# Side-chain replacements in a nanobody against a DUF930 protein

Target, a DUF930 domain-containing protein from an unclassified Methylobacterium, possibly a single domain of it: MEQRCDARAGGEVSRQHPGLQADKVIAYALADPQEHGTEVVAPGAVVRSRGRWFRLSFRCRTTPDGLGIVAFEHTLGPEIRGWDMSKLYRGD

Starting nanobody (VHH): QVQLVESGGGLVQAGGSLRLSCAASGSILSTSLVGWYRQAPGKQRELVAAITSRRRTFYADSVKGRFTLSRDNAKNTVYLQMNSLKPEDTAVYYCNVPGSADYWGQGTQVTVSS

Computed backbone of the complex, before any changes:
Amino acid sequence: MEQRCDARAGGEVSRQHPGLQADKVIAYALADPQEHGTEVVAPGAVVRSRGRWFRLSFRCRTTPDGLGIVAFEHTLGPEIRGWDMSKLYRGD
Amino acid sequence: QVQLVESGGGLVQAGGSLRLSCAASGSILSTSLVGWYRQAPGKQRELVAAITSRRRTFYADSVKGRFTLSRDNAKNTVYLQMNSLKPEDTAVYYCNVPGSADYWGQGTQVTVSS
Repeated sequence: MEQRCDARAGGEVSRQHPGLQADKVIAYALADPQEHGTEVVAPGAVVRSRGRWFRLSFRCRTTPDGLGIVAFEHTLGPEIRGWDMSKLYRGD
Repeated sequence: QVQLVESGGGLVQAGGSLRLSCAASGSILSTSLVGWYRQAPGKQRELVAAITSRRRTFYADSVKGRFTLSRDNAKNTVYLQMNSLKPEDTAVYYCNVPGSADYWGQGTQVTVSS
């Protein structure tokens, strides 16, 4: 469930935000995601594009088996400054 | 509304130790990334250390091996243990919980005398 939601988030960011090519999403980077039934709410996610990291929040609802995505919403936030996200999340 | 309260600062001789605490109402510290920053007079605020909710840590090169972060989830508190303190560590230290509102504490003064 979480892995499918993370992959969708990366695809949606790249598709909806020209100039971004998302290659990594970390749903728990700034705050833990919350799971409620088949819904994942990630208020403190981040997304990497071309070595730059941006704040991301998303909501993702799956089918009961977790194999499909029924609804997806996201908000792209500002670029993260003052932190070295690559050092914090090396290999994630 | 989240309020962050730093404590544990003070005056200490070079080579000494202090433990700073960051406390918050509610469970925000146990579920969020927590960062410690410091700012000396006339300088920009700099990141000193950070700990994620999954206990991954980052330390600035200037403090590696001397400072240690830890969490006490039962007390909803994050600690910064500062050993082998140097005069250049003198600063106001702030804890921070990044989010849409970017929560900050009031700061605690650390003064290291030679």

The site consisted mostly of loops. The nanobody's CDR1 formed backbone hydrogen bonds with target Leu30 and Asp32, and its framework residues Tyr37 and Leu47 met target Trp83. CDR2 reached target Tyr28, helical Lys87 and Leu88, and Tyr89 and Asp92, while CDR3 met target Arg55 on a strand.

Numbering is sequential along each chain, and residues belong to the nanobody unless marked as the target's. All structures and binding outcomes are model predictions, and experiments might disagree with them.

## Round 1: Gly99Ser + Ser100His

In CDR3, the Gly99 backbone hydrogen-bonded to target Arg55, while Ser100 had no lasting contact. Computed binding was essentially unchanged, so the starting sequence remained the working design. Ser99 touched target Leu30 instead, and His100 found no steady partner. One modest contact may simply have offset another.

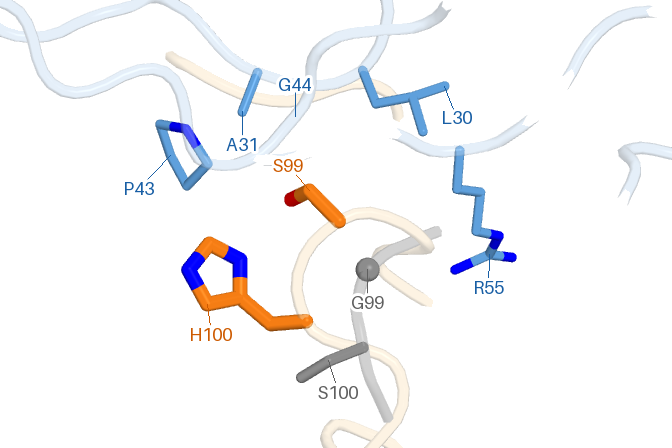
Gly99Ser + Ser100His near target Leu30, Pro43 and Arg55, with old side chains gray, new ones orange and target residues blue. Throughout, dashed lines are the polar contacts of just the one model drawn; the description keeps to bonds found in a majority of the models.

## Round 2: Thr31Ile + Phe58Tyr

Thr31 in CDR1 lay against target Asp32, their backbones hydrogen-bonded, and Phe58 in CDR2 rested on target Lys87 and Leu88. The variant was predicted to bind far worse. It could not be placed reliably, leaving unclear whether the lost hydroxyl at 31 or the added one at 58 mattered.

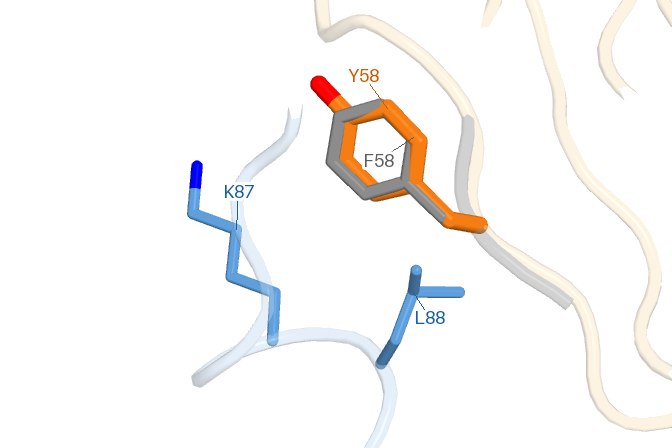
Phe58Tyr overlaid on the earlier pose, beside target Lys87 and Leu88.

## Round 3: Phe58Pro + Pro98Thr

Phe58 leaned on target Lys87 and Leu88, and Pro98 in CDR3 grazed target Leu30, Arg55 and Trp83. Computed binding fell steeply, and no dependable complex emerged. Because proline restricts the backbone, either adding or removing one could have reshaped a binding loop.

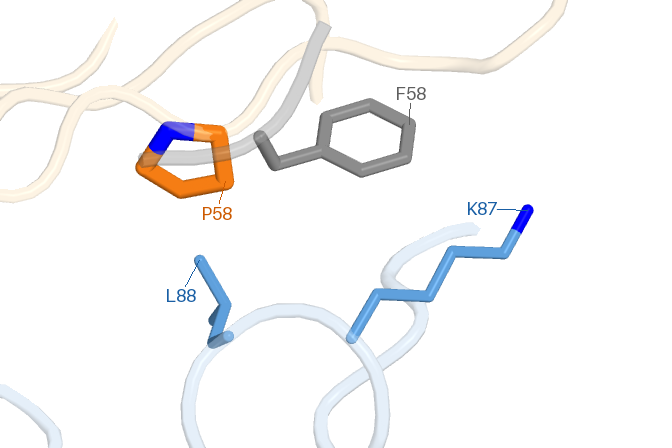
Phe58Pro with target Lys87 and Leu88.

## Round 4: Thr31Gly + Ser32Ala + Phe58Ile

Thr31 engaged target Asp32, Ser32 brushed target Leu30 and Ala31, and Phe58 met the target's helix. This combination was inferior by the score. Its placement was uncertain, so contacts offered no explanation, although glycine may have loosened CDR1.

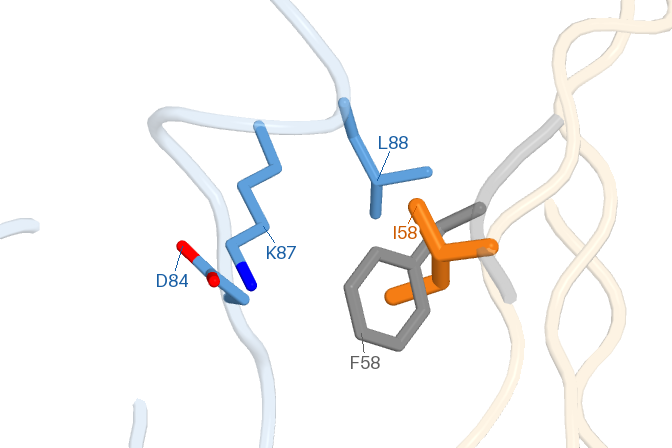
Phe58Ile near target Asp84, Lys87 and Leu88.

## Round 5: Ser32Phe + Gly99Val

Ser32 had only marginal contact with target Leu30 and Ala31, and Gly99 offered its backbone to target Arg55. Computed binding rose sharply, and this became the working design. Phe32 settled against target Ala31, while Val99 and the neighboring Pro98 both reached target Leu30. Thr52 lost contact with target Tyr89. Covering more nonpolar surface probably helped, though the two contributions could not be separated.

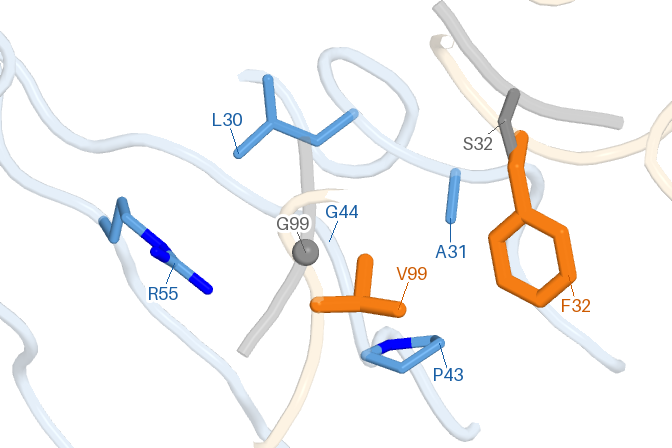
Ser32Phe + Gly99Val with target Leu30, Ala31, Pro43 and Arg55.

## Round 6: Phe32Trp + Arg56Lys

Phe32 touched target Ala31. Arg56 in CDR2 formed a salt bridge with target Asp92, hydrogen-bonded to the target's Leu88 backbone and lay along its Tyr89. The pair was predicted to bind worse. Trp32 additionally reached target Pro43, but Pro98 left target Leu30. Lys56 stayed with target Leu88 and lost the other two partners, suggesting that arginine's longer, flat-ended side chain spanned this region better.

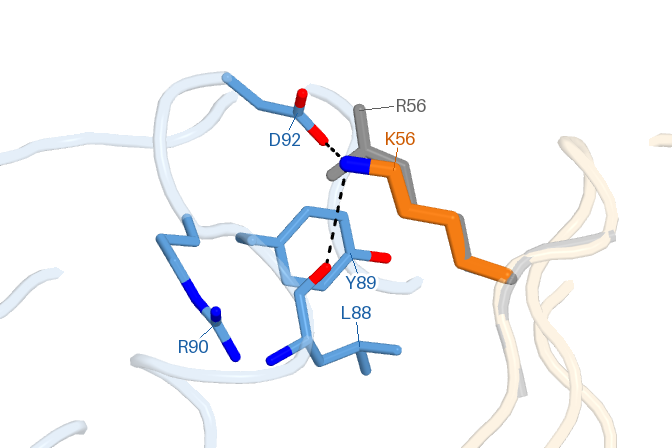
Arg56Lys among target Leu88, Tyr89, Arg90 and Asp92.

## Round 7: Phe32Tyr + Phe58His + Ser100Asn

In the working design, Phe32 met target Ala31, Phe58 now rested on target Trp83 and Asp84, and Ser100 skimmed target Pro43 and Arg55. The score did not distinguish the variant, which was set aside. Tyr32 kept its contact, while His58 retained only target Asp84. The Asn100 backbone bonded to target Arg55 and Thr52 regained target Tyr89, so gains and losses may have balanced.

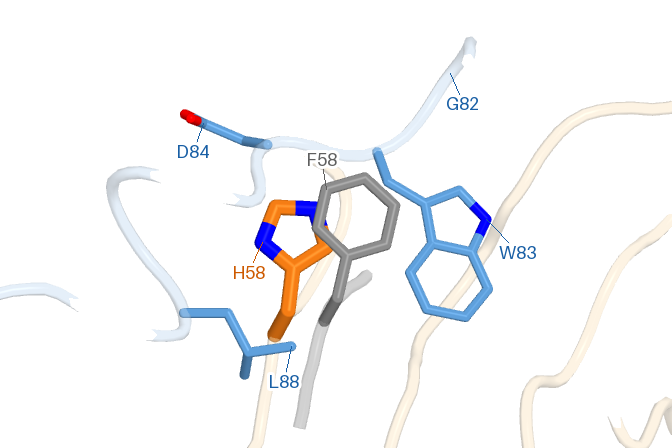
Phe58His beside target Gly82, Trp83, Asp84 and Leu88.

## Round 8: Phe32Ser + Ser100Tyr

Phe32 covered target Ala31, and Ser100 lay at the fringe of target Pro43 and Arg55. Computed binding held level, and the working design stood. Ser32 made little contact, and Tyr100 leaned on target Pro43. Pro98 shifted from target Leu30 to Trp83, and Asp102 lost a salt bridge with target Arg55. A ring at 32 thus appeared dispensable with Val99 present, although Tyr100 may have compensated.

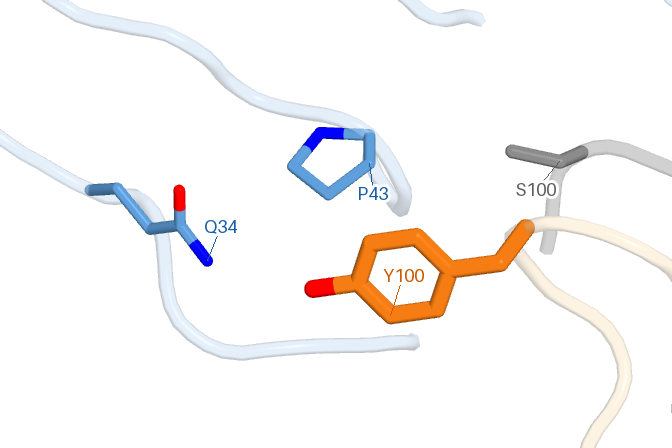
Ser100Tyr with target Gln34 and Pro43.

## Round 9: Leu33Trp + Phe58Asn

Leu33 in CDR1 sat against target Leu30 and Trp83, sharing a backbone hydrogen bond with the former. Phe58 contacted target Trp83 and Asp84. The result was far inferior by the score, with no trustworthy binding geometry. Tryptophan may have crowded the space at 33, or asparagine may have covered target Trp83 poorly.

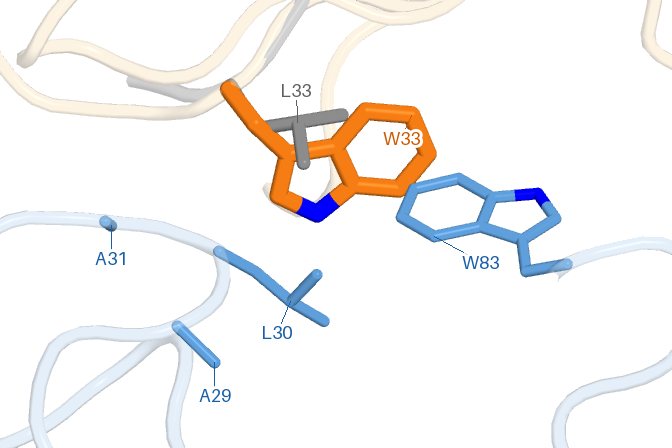
Leu33Trp overlaid on the earlier pose, near target Ala29, Leu30, Ala31 and Trp83.

## Round 10: Leu33Ile + Pro98Arg

Leu33 bridged target Leu30 and Trp83, while Pro98 touched target Leu30 and bonded through its backbone to target Arg55. Computed binding dropped heavily, and the complex was not reliably defined. Arginine would remove proline's rigidity and bring positive charge near target Arg55, a plausible but untested cause.

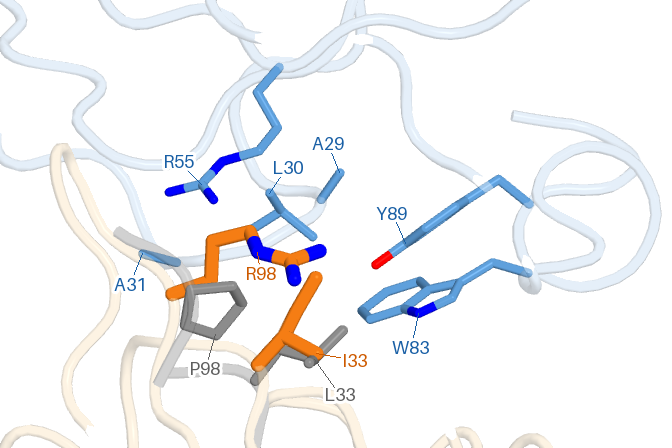
Leu33Ile + Pro98Arg overlaid on the earlier pose, with target Leu30, Arg55 and Trp83.

## Round 11: Phe32His + Arg54Phe + Phe58Leu

Phe32 contacted target Ala31, Arg54 in CDR2 lay against target Tyr28, and Phe58 met target Trp83 and Asp84. The variant was predicted to bind better and became the working design. His32 preserved its contact, Phe54 extended across target Tyr28, Leu88, Tyr89 and Arg90, and Leu58 touched target Trp83 and Lys87. Arg56 moved toward the like-charged target Lys87, lost its salt bridge and switched its hydrogen bond to the target's Tyr89 backbone. Phenylalanine plausibly suited the tyrosine-lined patch, but its effect was not isolated.

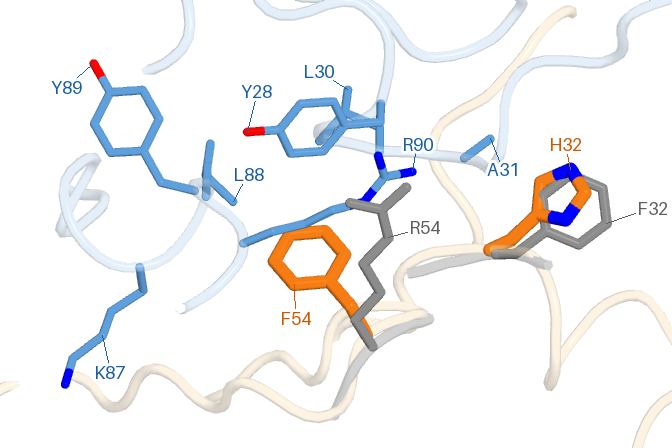
Phe32His + Arg54Phe with target Tyr28, Ala31, Leu88, Tyr89 and Arg90.

## Round 12: Leu33Ile + Asp102His

Leu33 contacted target Leu30 and Trp83, and Asp102 in CDR3 formed a salt bridge with target Arg55. Computed binding went up, and both replacements were carried forward. Ile33 kept all of leucine's interactions, His102 had no stable partner, and Pro98 gained target Trp83. Better nonpolar fit may have outweighed the lost charge pair. Tolerance of Ile33 here also cast suspicion on Arg98 in round 10.

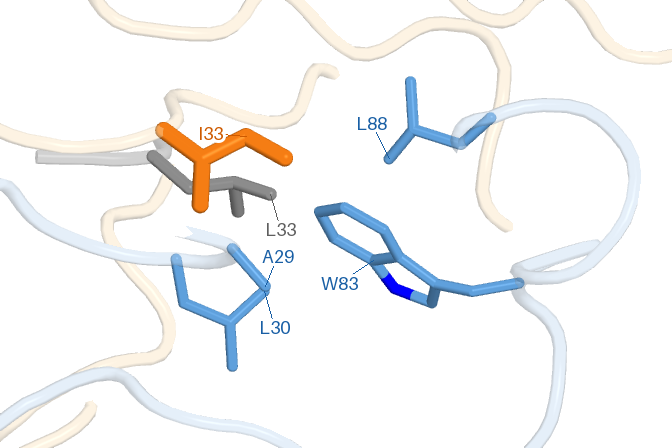
Leu33Ile beside target Ala29, Leu30, Trp83 and Leu88.

## Round 13: Phe54Trp + Val99Tyr

Phe54 rested on target Tyr28 and Tyr89, and Val99 on target Leu30. Much worse binding was predicted for this pair. The model found no convincing placement, perhaps because one or both larger side chains exceeded the available room.

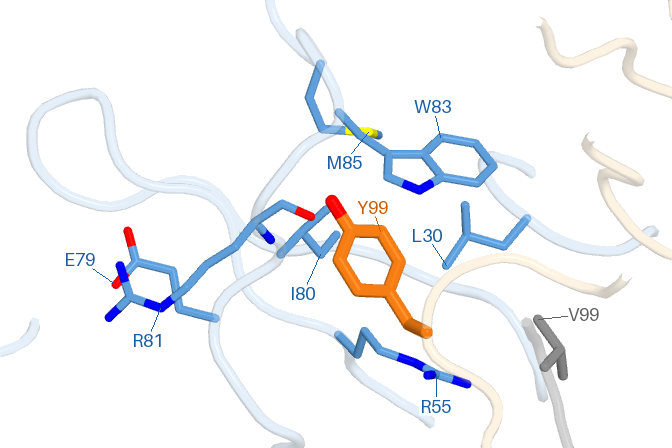
Val99Tyr overlaid on the earlier pose, near target Leu30, Arg55, Trp83 and Met85.

## Round 14: Arg56Lys + Pro98Ser

Arg56 again engaged target Leu88, Tyr89 and Asp92, while Pro98 touched target Trp83 and hydrogen-bonded to target Arg55. By the score, the variant was greatly inferior. No reliable contacts could be read, but both positions had already been changed in weaker variants, so either replacement could have contributed.

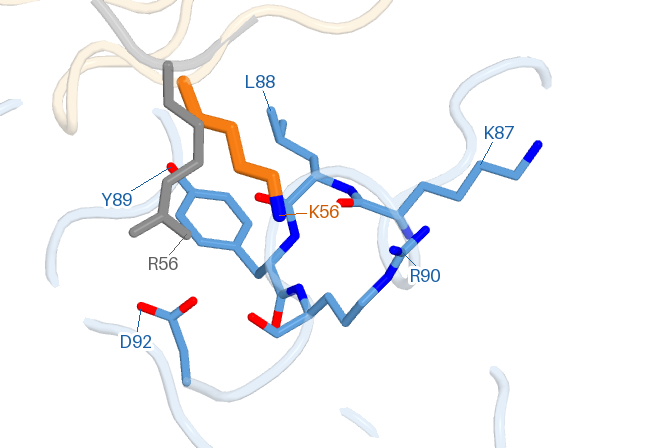
Arg56Lys overlaid on the earlier pose, with target Leu88, Tyr89 and Asp92.

## Round 15: Thr31Ser + Val99Gly

Thr31 was paired with target Asp32, and Val99 lay against target Leu30. Computed binding went down sharply. Ser31 preserved threonine's interactions, whereas Gly99 lost target Leu30 and only grazed target Arg55. Pro98 also lost its hydrogen bond to that arginine. These losses pointed toward valine supplying nonpolar contact and steadying CDR3, though a cost from Ser31 could not be excluded.

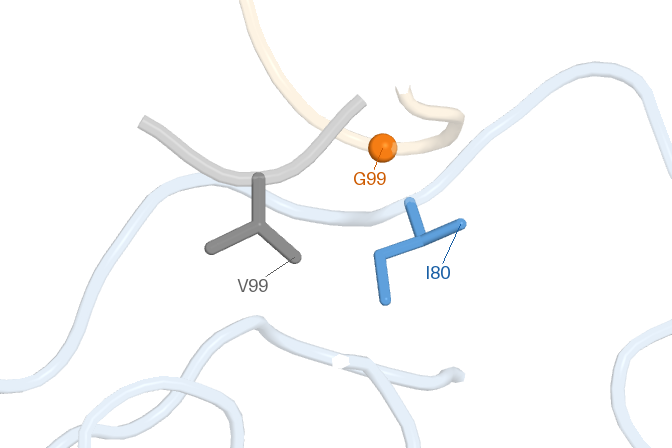
Val99Gly near target Ile80, with the old binder overlaid on the new pose.

## Round 16: Thr31Tyr + Arg56Tyr

Thr31 held target Asp32, and Arg56 linked target Leu88, Tyr89 and Asp92. The variant was predicted to bind far worse and had no well-defined position on the target. Tyrosine could not supply arginine's salt bridge and may also have fitted poorly at 31.

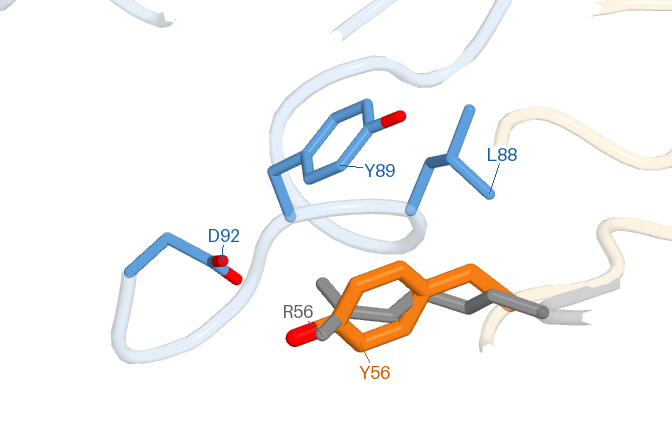
Arg56Tyr overlaid on the earlier pose, beside target Leu88, Tyr89 and Asp92.

## The resulting design and the target's preferences

The best design, from round 12, carried Ser32His + Leu33Ile + Arg54Phe + Phe58Leu + Gly99Val + Asp102His. It was predicted to bind far better than the start, with a confidently modelled interface.

Final nanobody: QVQLVESGGGLVQAGGSLRLSCAASGSILSTHIVGWYRQAPGKQRELVAAITSFRRTLYADSVKGRFTLSRDNAKNTVYLQMNSLKPEDTAVYYCNVPVSAHYWGQGTQVTVSS

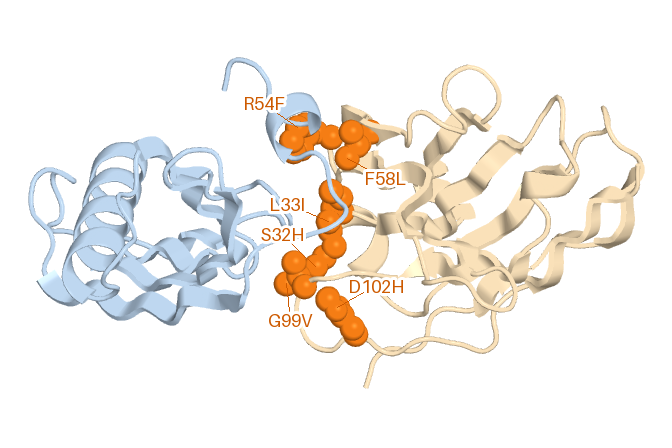
The final complex, with the target pale blue, the binder pale orange and side chains that differ from the start as orange spheres.

The predictions favored a nonpolar center around target Leu30 and Trp83, covered by medium-sized aliphatic side chains at 33, 58 and 99, together with Leu47, Ala50 and Pro98. They also favored phenylalanine at 54, against target Tyr28 and Tyr89. Polar anchors completed the modelled interface: Thr31 and Ser53 with target Asp32, the Ile33 backbone with target Leu30, Tyr37 with target Trp83, Arg56 with target Asp92, Asp61 with target Lys87, and the Pro98 backbone with target Arg55. Positions 32 and 100 accepted varied side chains, and 102 did not appear to need a negative charge.

Because replacements were always combined, the cautions for individual positions remain inferences. The predictions favored keeping Thr31, Arg56 and Pro98, since every variant that altered one of them fared worse. They also argued against tryptophan at 33 or 54, and against either enlarging Val99 to tyrosine or reducing it to glycine.